User: The target is the bacterial UPF0237 protein UC3_00833.

Target sequence: MRGILTVVGKDKVGIIAGVSQELAALNLNILDVSQTIMDNYFTMMMVLSLEKSTVSFEEIREKLNVLGQSLGVTIHIQNEEIFNTMHKL

Starting nanobody, numbered sequentially like the target: QLQLQESGPGLVKPSETLSLTCTVSGGSSPGVVDVWSWIRQPPGKGLEWIGHIIGGENTLYNPSLENRVTISVDTSKNQFSLKLSSVTAADTAVYYCARLEIDPETQDDEEYRGQGTLVTVSS

Computed backbone of the complex, before any changes:
Amino acid sequence: MRGILTVVGKDKVGIIAGVSQELAALNLNILDVSQTIMDNYFTMMMVLSLEKSTVSFEEIREKLNVLGQSLGVTIHIQNEEIFNTMHKL
Amino acid sequence: QLQLQESGPGLVKPSETLSLTCTVSGGSSPGVVDVWSWIRQPPGKGLEWIGHIIGGENTLYNPSLENRVTISVDTSKNQFSLKLSSVTAADTAVYYCARLEIDPETQDDEEYRGQGTLVTVSS
Repeated sequence: MRGILTVVGKDKVGIIAGVSQELAALNLNILDVSQTIMDNYFTMMMVLSLEKSTVSFEEIREKLNVLGQSLGVTIHIQNEEIFNTMHKL
Repeated sequence: QLQLQESGPGLVKPSETLSLTCTVSGGSSPGVVDVWSWIRQPPGKGLEWIGHIIGGENTLYNPSLENRVTISVDTSKNQFSLKLSSVTAADTAVYYCARLEIDPETQDDEEYRGQGTLVTVSS
């Protein structure tokens, strides 16, 4: 199962380092990264492997949300199954 | 409320290019950072991510599709497009567009998904 990580916020030292360290602690492998500065904002996307995760997807979301608050950025993670549960018709 | 609508041909012949457009309607807050995505679900299988684009500039594609896929944003028409070349029956799926809006000042985000459109690849 794959996750898509999005990071957006005011650019500052330590964003990539903080995100990468947390992903390692959660045993999430980074498969691809795309990062740029857009206008005045740091923007980054990552493709992650969730297969070896030590915790549930909901715990991953919560831990990354807490990390985002501490870094002063928004960290959003989506997995393939979220679209099935969020948009039932 | 913001809504997404996929449009394009429901039937595509093998070896041709699948082309879809996603149109946004409704209110969108100025100053947000947007992430556009294409996702698909082949019959009887799970969802497969196709690609993302942030702010119309920074793209990230699924490596298994990378050599056949192009996504783009036309900000003047408020449209998000997918082209997938050299299609085969394996590309038959329901295709969804999605949008993530992030307010960098408040750190709030919102997710939106279209209803999906079936594209069949068949002779």

The structures and binding outcomes are all predictions from a computer model, not measurements.

How does p.Asn58Leu, in the binder's CDR2, fare?

Advisor: Predicted binding is about the same, so the starting design remains the incumbent. Asn58 hydrogen-bonds to target Ser34 and touches Thr36. Leucine gives up those bonds but lies against Ser34, Gln35, Thr36 and Met45, so broader packing may offset the loss.

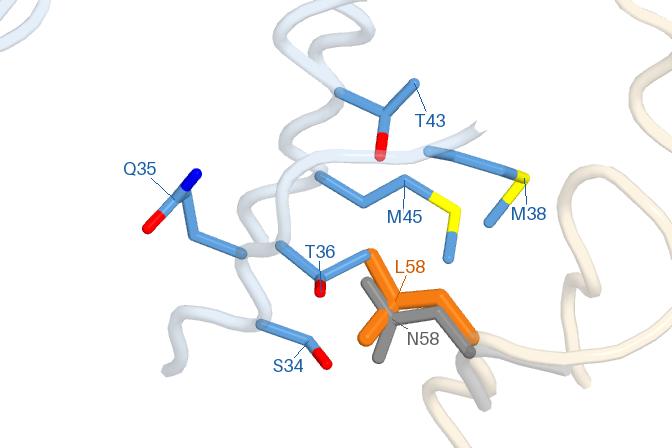
The change p.Asn58Leu, with the old side chain gray, the new one orange, and target residues including Ser34, Thr36 and Met45 blue. Dashes in these pictures mark polar contacts in a single prediction; the text follows the consensus of the predictions, so the two can differ.

User: What about p.Leu60Asn, also in CDR2?

Advisor: It is a poorer predicted binder and is dropped. Leu60 rests on target Asp32, Met45, Met46 and Val47. Asparagine instead hydrogen-bonds to Ser34, and the binder shifts position. The new bonds apparently cannot make up for leaving a largely hydrophobic patch.

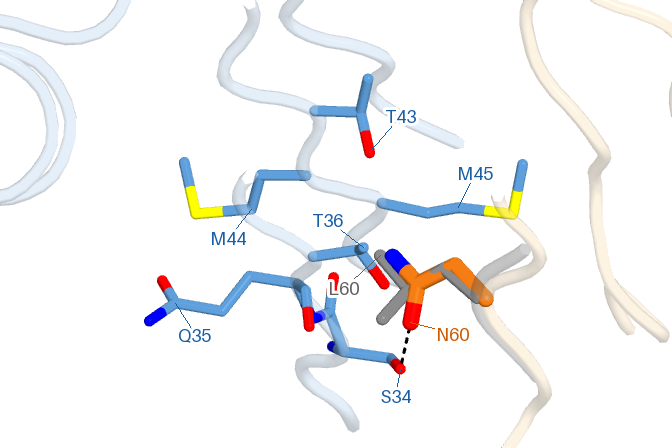
The change p.Leu60Asn near target Ser34, Gln35 and Met45, with the old binder overlaid on the new pose.

User: And p.Asp103Ser, in CDR3?

Advisor: It scores level with the incumbent, which stays. Either side chain only grazes target Thr74. Nearby, binder Pro104 gains contact with target Val8, while binder Gln107 loses its backbone hydrogen bond to target Thr74.

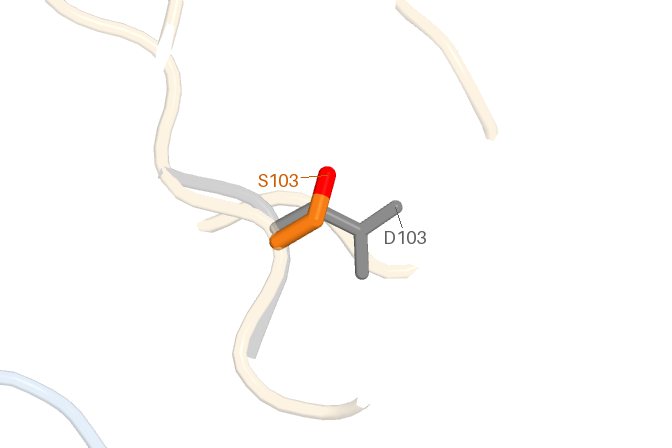
The change p.Asp103Ser, with no target residue close enough to draw.

User: What does p.Ile102Tyr + p.Tyr112Gln do in that loop?

Advisor: The pair is predicted to weaken binding and is not kept. Tyr102 touches target Val8 and Thr74 as isoleucine does, while position 112 loses a faint contact with target His87. The binder shifts, losing packing at target Met38, Ser34 and Val73. The larger ring may be responsible, but neither change is isolated.

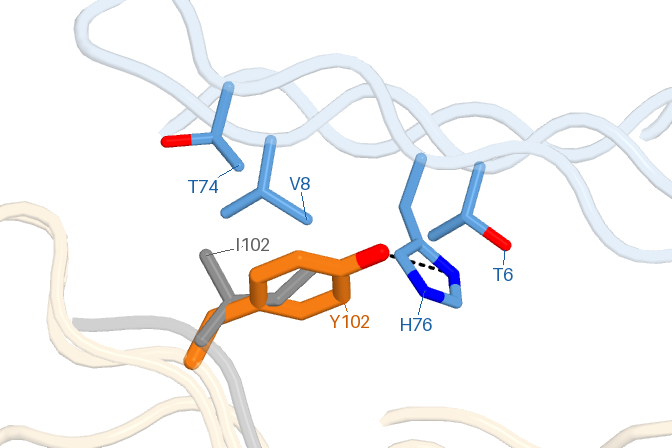
The change p.Ile102Tyr beside target Thr6, Val8, Thr74 and His76.

User: How about p.Asn58Gln + p.Ile102Tyr?

Advisor: This candidate scores below the incumbent and is set aside. It cannot be placed reliably on the target, so contacts cannot explain the result. Both weaker pairs share binder Tyr102, which casts suspicion on it without proving it the cause.

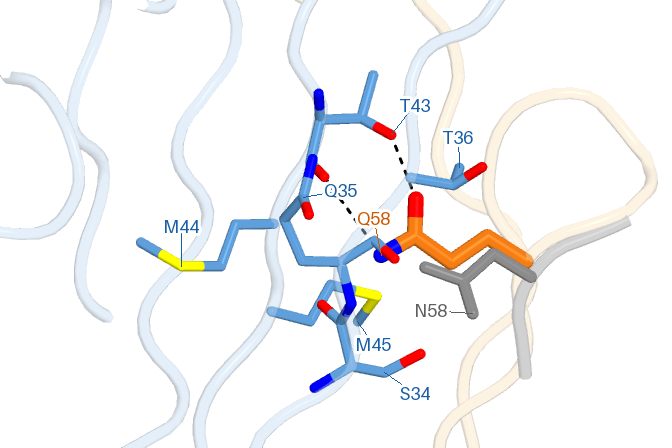
The change p.Asn58Gln, with target residues including Ser34, Gln35 and Thr36.

User: What happens with p.Ile54Leu + p.Asn58Leu in CDR2?

Advisor: Predicted binding is stronger, and this becomes the incumbent. Leu54 keeps isoleucine's contacts with target Thr43 and Met45 and also reaches Met38, while Leu58 lies along target Ser34 to Thr36. Met38 now meets binder Glu57 instead of binder Val33. Since p.Asn58Leu alone is neutral, the gain probably comes from Leu54, alone or together with Leu58. Leucine branches farther from the backbone than isoleucine, which may suit these flexible methionines.

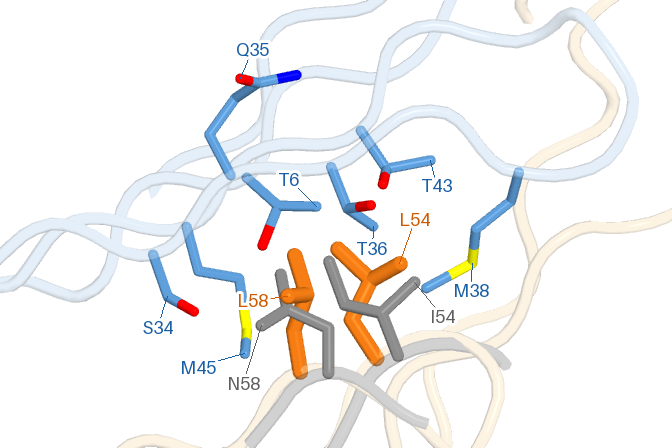
The pair p.Ile54Leu + p.Asn58Leu, with target residues including Ser34, Met38, Thr43 and Met45.

User: On that background, what does p.Leu60Ile do?

Advisor: The predicted effect is neutral, so leucine stays. Isoleucine loses target Asp32 but still covers Ser34, Met45, Met46 and Val47. Set beside the asparagine result, this suggests that hydrophobic character matters more here than exact shape.

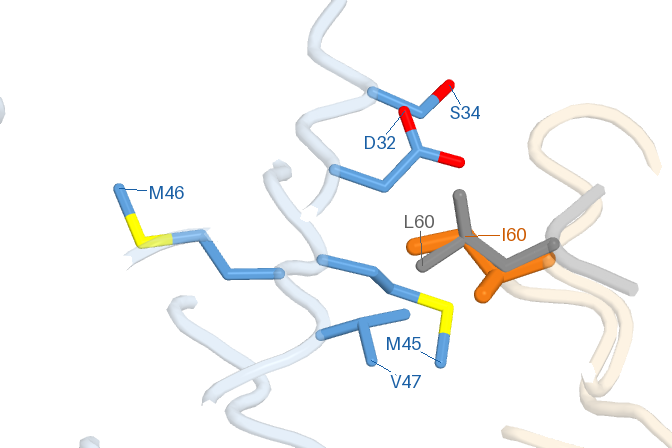
The change p.Leu60Ile beside target Asp32, Ser34, Met45, Met46 and Val47.

User: And p.Leu54Tyr + p.Gly55Phe, both in CDR2?

Advisor: Predicted binding is far weaker, and the pair is discarded. Tyr54 leaves target Met38 and Thr43 to sit on Ile4 and Met45. Where Gly55 merely brushes Met38, phenylalanine spreads over target Thr6, Val8, Met38, Thr43 and Met44. Binder Trp49, His52 and Glu57 lose their respective contacts with target Val47, Met45 and Met38. The rings seem to disrupt existing packing, though their separate effects are unknown.

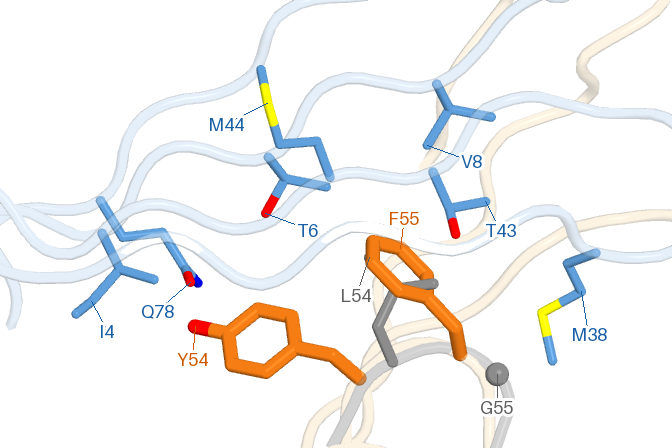
The pair p.Leu54Tyr + p.Gly55Phe, with target residues including Ile4, Val8, Met38 and Thr43.

User: How does p.His52Val, in CDR2, compare?

Advisor: It scores about the same and is not adopted. Valine touches target Ile4 and Met45 just as histidine does, so the ring appears dispensable.

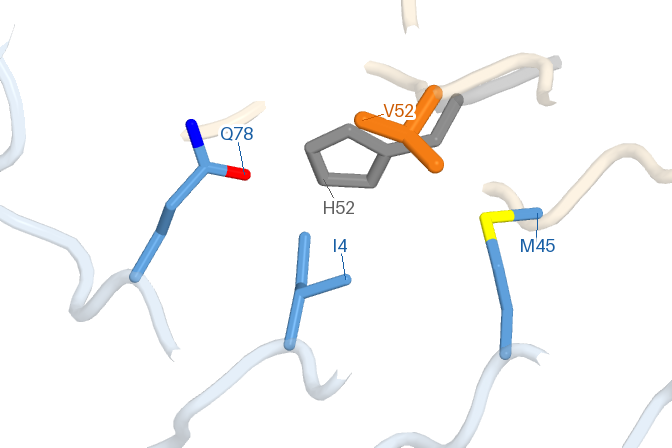
The change p.His52Val beside target Ile4, Met45 and Gln78.

User: And p.His52Gln?

Advisor: It is a better predicted binder and takes over as incumbent. Glutamine keeps target Met45 but lets go of Ile4. Elsewhere, the backbone of binder Thr59 gains a hydrogen bond to target Ser34, and binder Arg113 trades packing against target Phe83 for a bond to the Met86 backbone. A flexible polar side chain may let the interface settle in a way that histidine and valine do not.

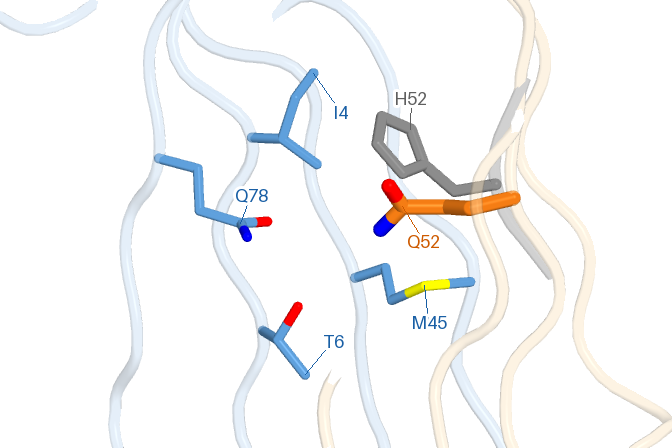
The change p.His52Gln beside target Ile4, Thr6, Met45 and Gln78.

User: What about p.Asp108Thr in CDR3?

Advisor: Predicted binding is essentially unchanged, and the incumbent stands. Neither residue makes lasting contact with the target. Binder Arg113 loses its new bond to target Met86, suggesting that this bond is not essential.

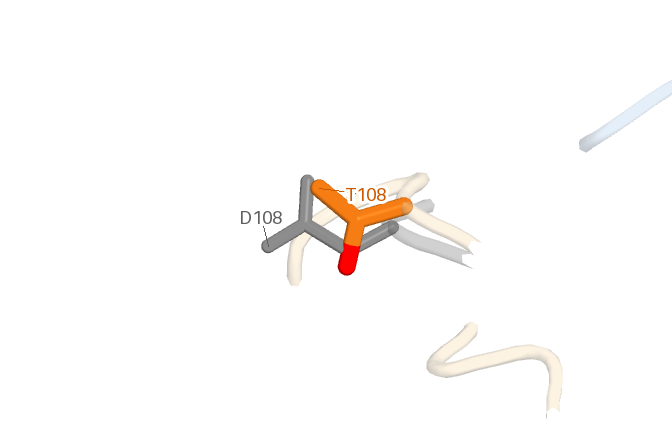
The change p.Asp108Thr, with no target residue near enough to show.

User: What does p.Glu57Val do in CDR2?

Advisor: It scores on a par with the incumbent, so glutamate stays. Both side chains lean on target Met38, a contact that apparently needs no charge.

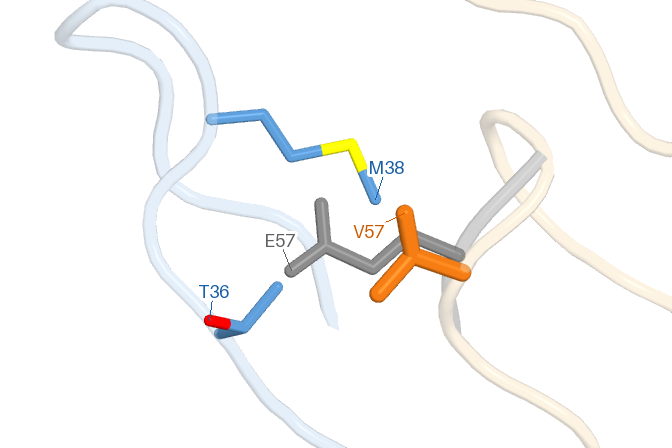
The change p.Glu57Val beside target Thr36 and Met38.

User: And p.Glu105Asp, in CDR3?

Advisor: The predicted effect is neutral, and the change is not kept. The shorter acid still hydrogen-bonds to target Tyr41, which may explain the tolerance.

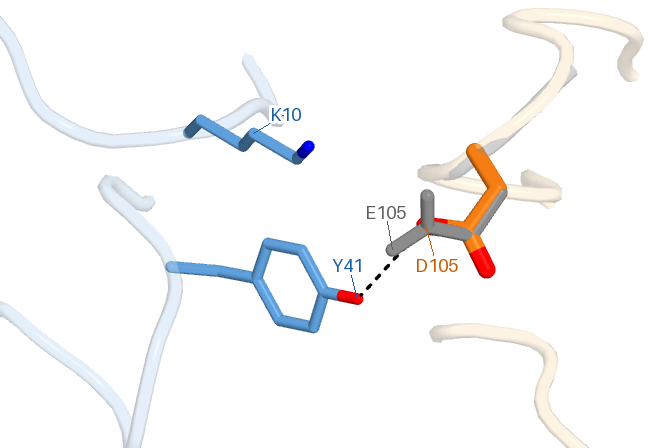
The change p.Glu105Asp beside target Lys10 and Tyr41.

User: How does p.Trp36Asp, in CDR1, fare?

Advisor: It is predicted to strengthen binding and is carried forward. Neither tryptophan nor aspartate touches the target consistently, so direct contacts do not explain this. Binder Gln52 gains a hydrogen bond to target Thr6, while binder Gln107 and Glu111 lose theirs to target Gly72 and His76. Removing a bulky ring might let neighbouring side chains rearrange.

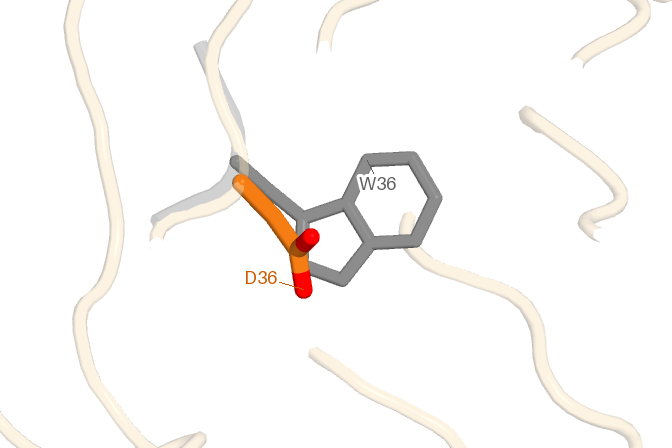
The change p.Trp36Asp, with no target residue within drawing range.

User: What about p.Glu57Ile?

Advisor: Predicted binding holds steady, leaving the incumbent in place. Isoleucine contacts target Met38 as glutamate and valine do, and extra hydrophobicity again brings no evident benefit.

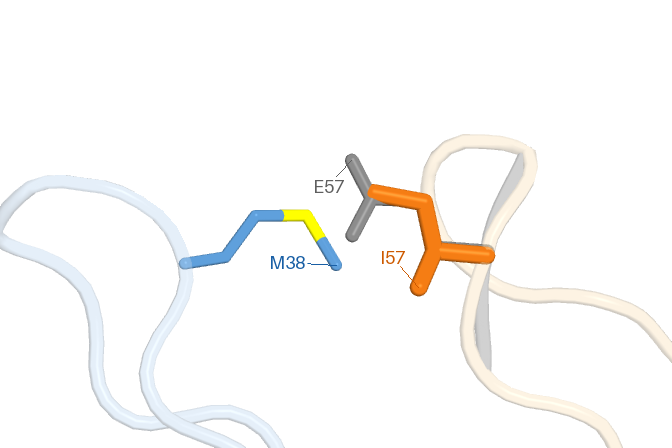
The change p.Glu57Ile beside target Met38.

User: And p.Ile102Val in CDR3?

Advisor: It scores about level, so isoleucine stays. The smaller valine still reaches target Val8 and Thr74. The bond from binder Gln52 to target Thr6 disappears, which cautions against crediting it for the earlier gain.

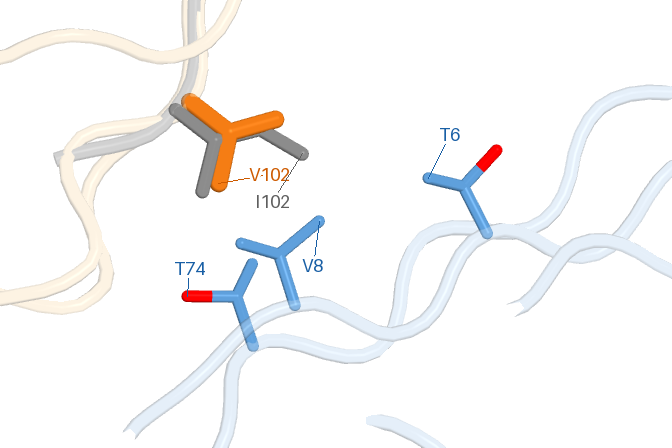
The change p.Ile102Val beside target Thr6, Val8 and Thr74.

User: What does p.Gly55Ile + p.Glu111His do, across CDR2 and CDR3?

Advisor: The predicted effect is negative, and the incumbent stays. Both positions go from glancing contact to packing, Ile55 against target Met38 and His111 against target His76 and Met86. However, binder Leu54 loses Met38, and binder Ile102 loses target Val8. As with phenylalanine, a side chain at 55 may compete with position 54 for Met38, but neither glycine replacement is tested alone.

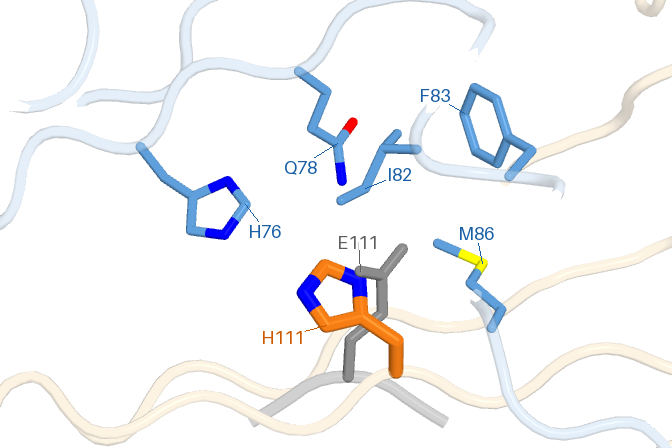
The change p.Glu111His, with target residues including His76, Phe83 and Met86.

User: How about p.Leu60Glu + p.Gln107Val, in the same two loops?

Advisor: This candidate is a poorer predicted binder and is not kept. Glu60 hydrogen-bonds to target Ser34, but loses Met46 and puts a negative charge beside Asp32. Val107 touches target Thr74 but lacks glutamine's contacts with Gly72 and Val73 and the backbone bond to Thr74. Charge repulsion and a looser CDR3 could both contribute.

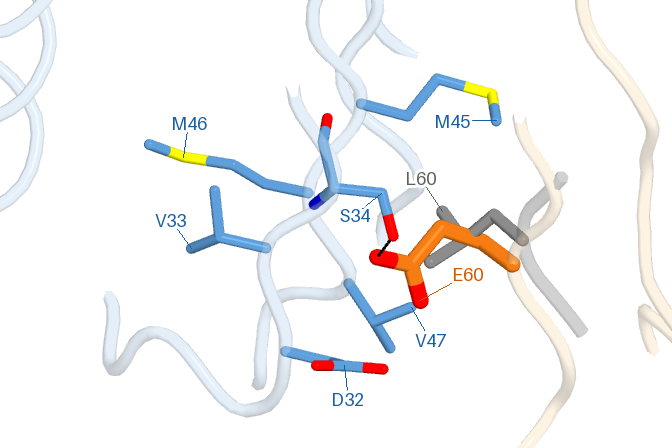
The change p.Leu60Glu, with target residues including Asp32, Ser34 and Met45.

User: Which design comes out best overall?

Advisor: The one carrying p.Trp36Asp + p.His52Gln + p.Ile54Leu + p.Asn58Leu. Its predicted binding is far stronger than the starting design's, and its interface is modelled with confidence.

Final sequence: QLQLQESGPGLVKPSETLSLTCTVSGGSSPGVVDVDSWIRQPPGKGLEWIGQILGGELTLYNPSLENRVTISVDTSKNQFSLKLSSVTAADTAVYYCARLEIDPETQDDEEYRGQGTLVTVSS

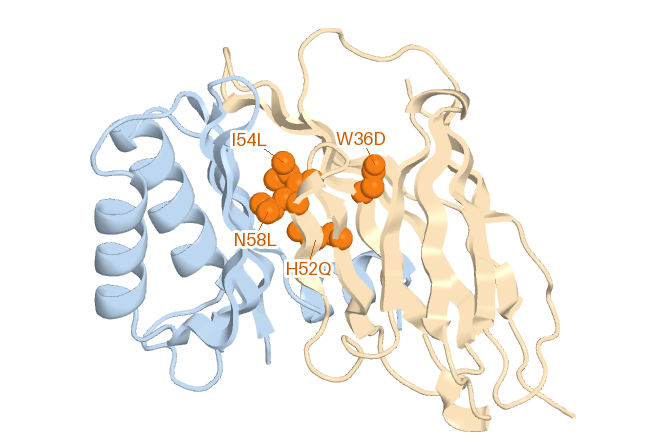
The final complex, with the target pale blue, the binder pale orange and side chains that differ from the start as orange spheres.

User: What does this target want from a binder?

Advisor: The predictions favor medium-sized aliphatic side chains in CDR2 against the target's methionine-rich strands: Leu54 on target Met38, Thr43 and Met45, and leucine or isoleucine at 60 on target Met45 to Val47. Alongside them, binder Leu58 covers target Ser34 to Thr36. Glutamine is preferred at binder position 52, and aspartate over tryptophan at 36, probably indirectly.

In CDR3, they favor isoleucine or valine at 102 against target Val8 and Thr74, and accept either acid at 105 beside target Tyr41. Binder Gln107 holds target Gly72 to Thr74. The binder's framework adds Leu47 on target Phe83, Trp49 on target Ile4 and Val47, and Asn62 bonded to target Arg2, though no candidate tests these.

The predictions argue against polar residues at binder position 60 and, on evidence from paired changes only, against an acid near target Asp32, aromatic rings at binder positions 54 and 102, and bulk in place of Gly55. They favor contacts that extend the existing packing without displacing it.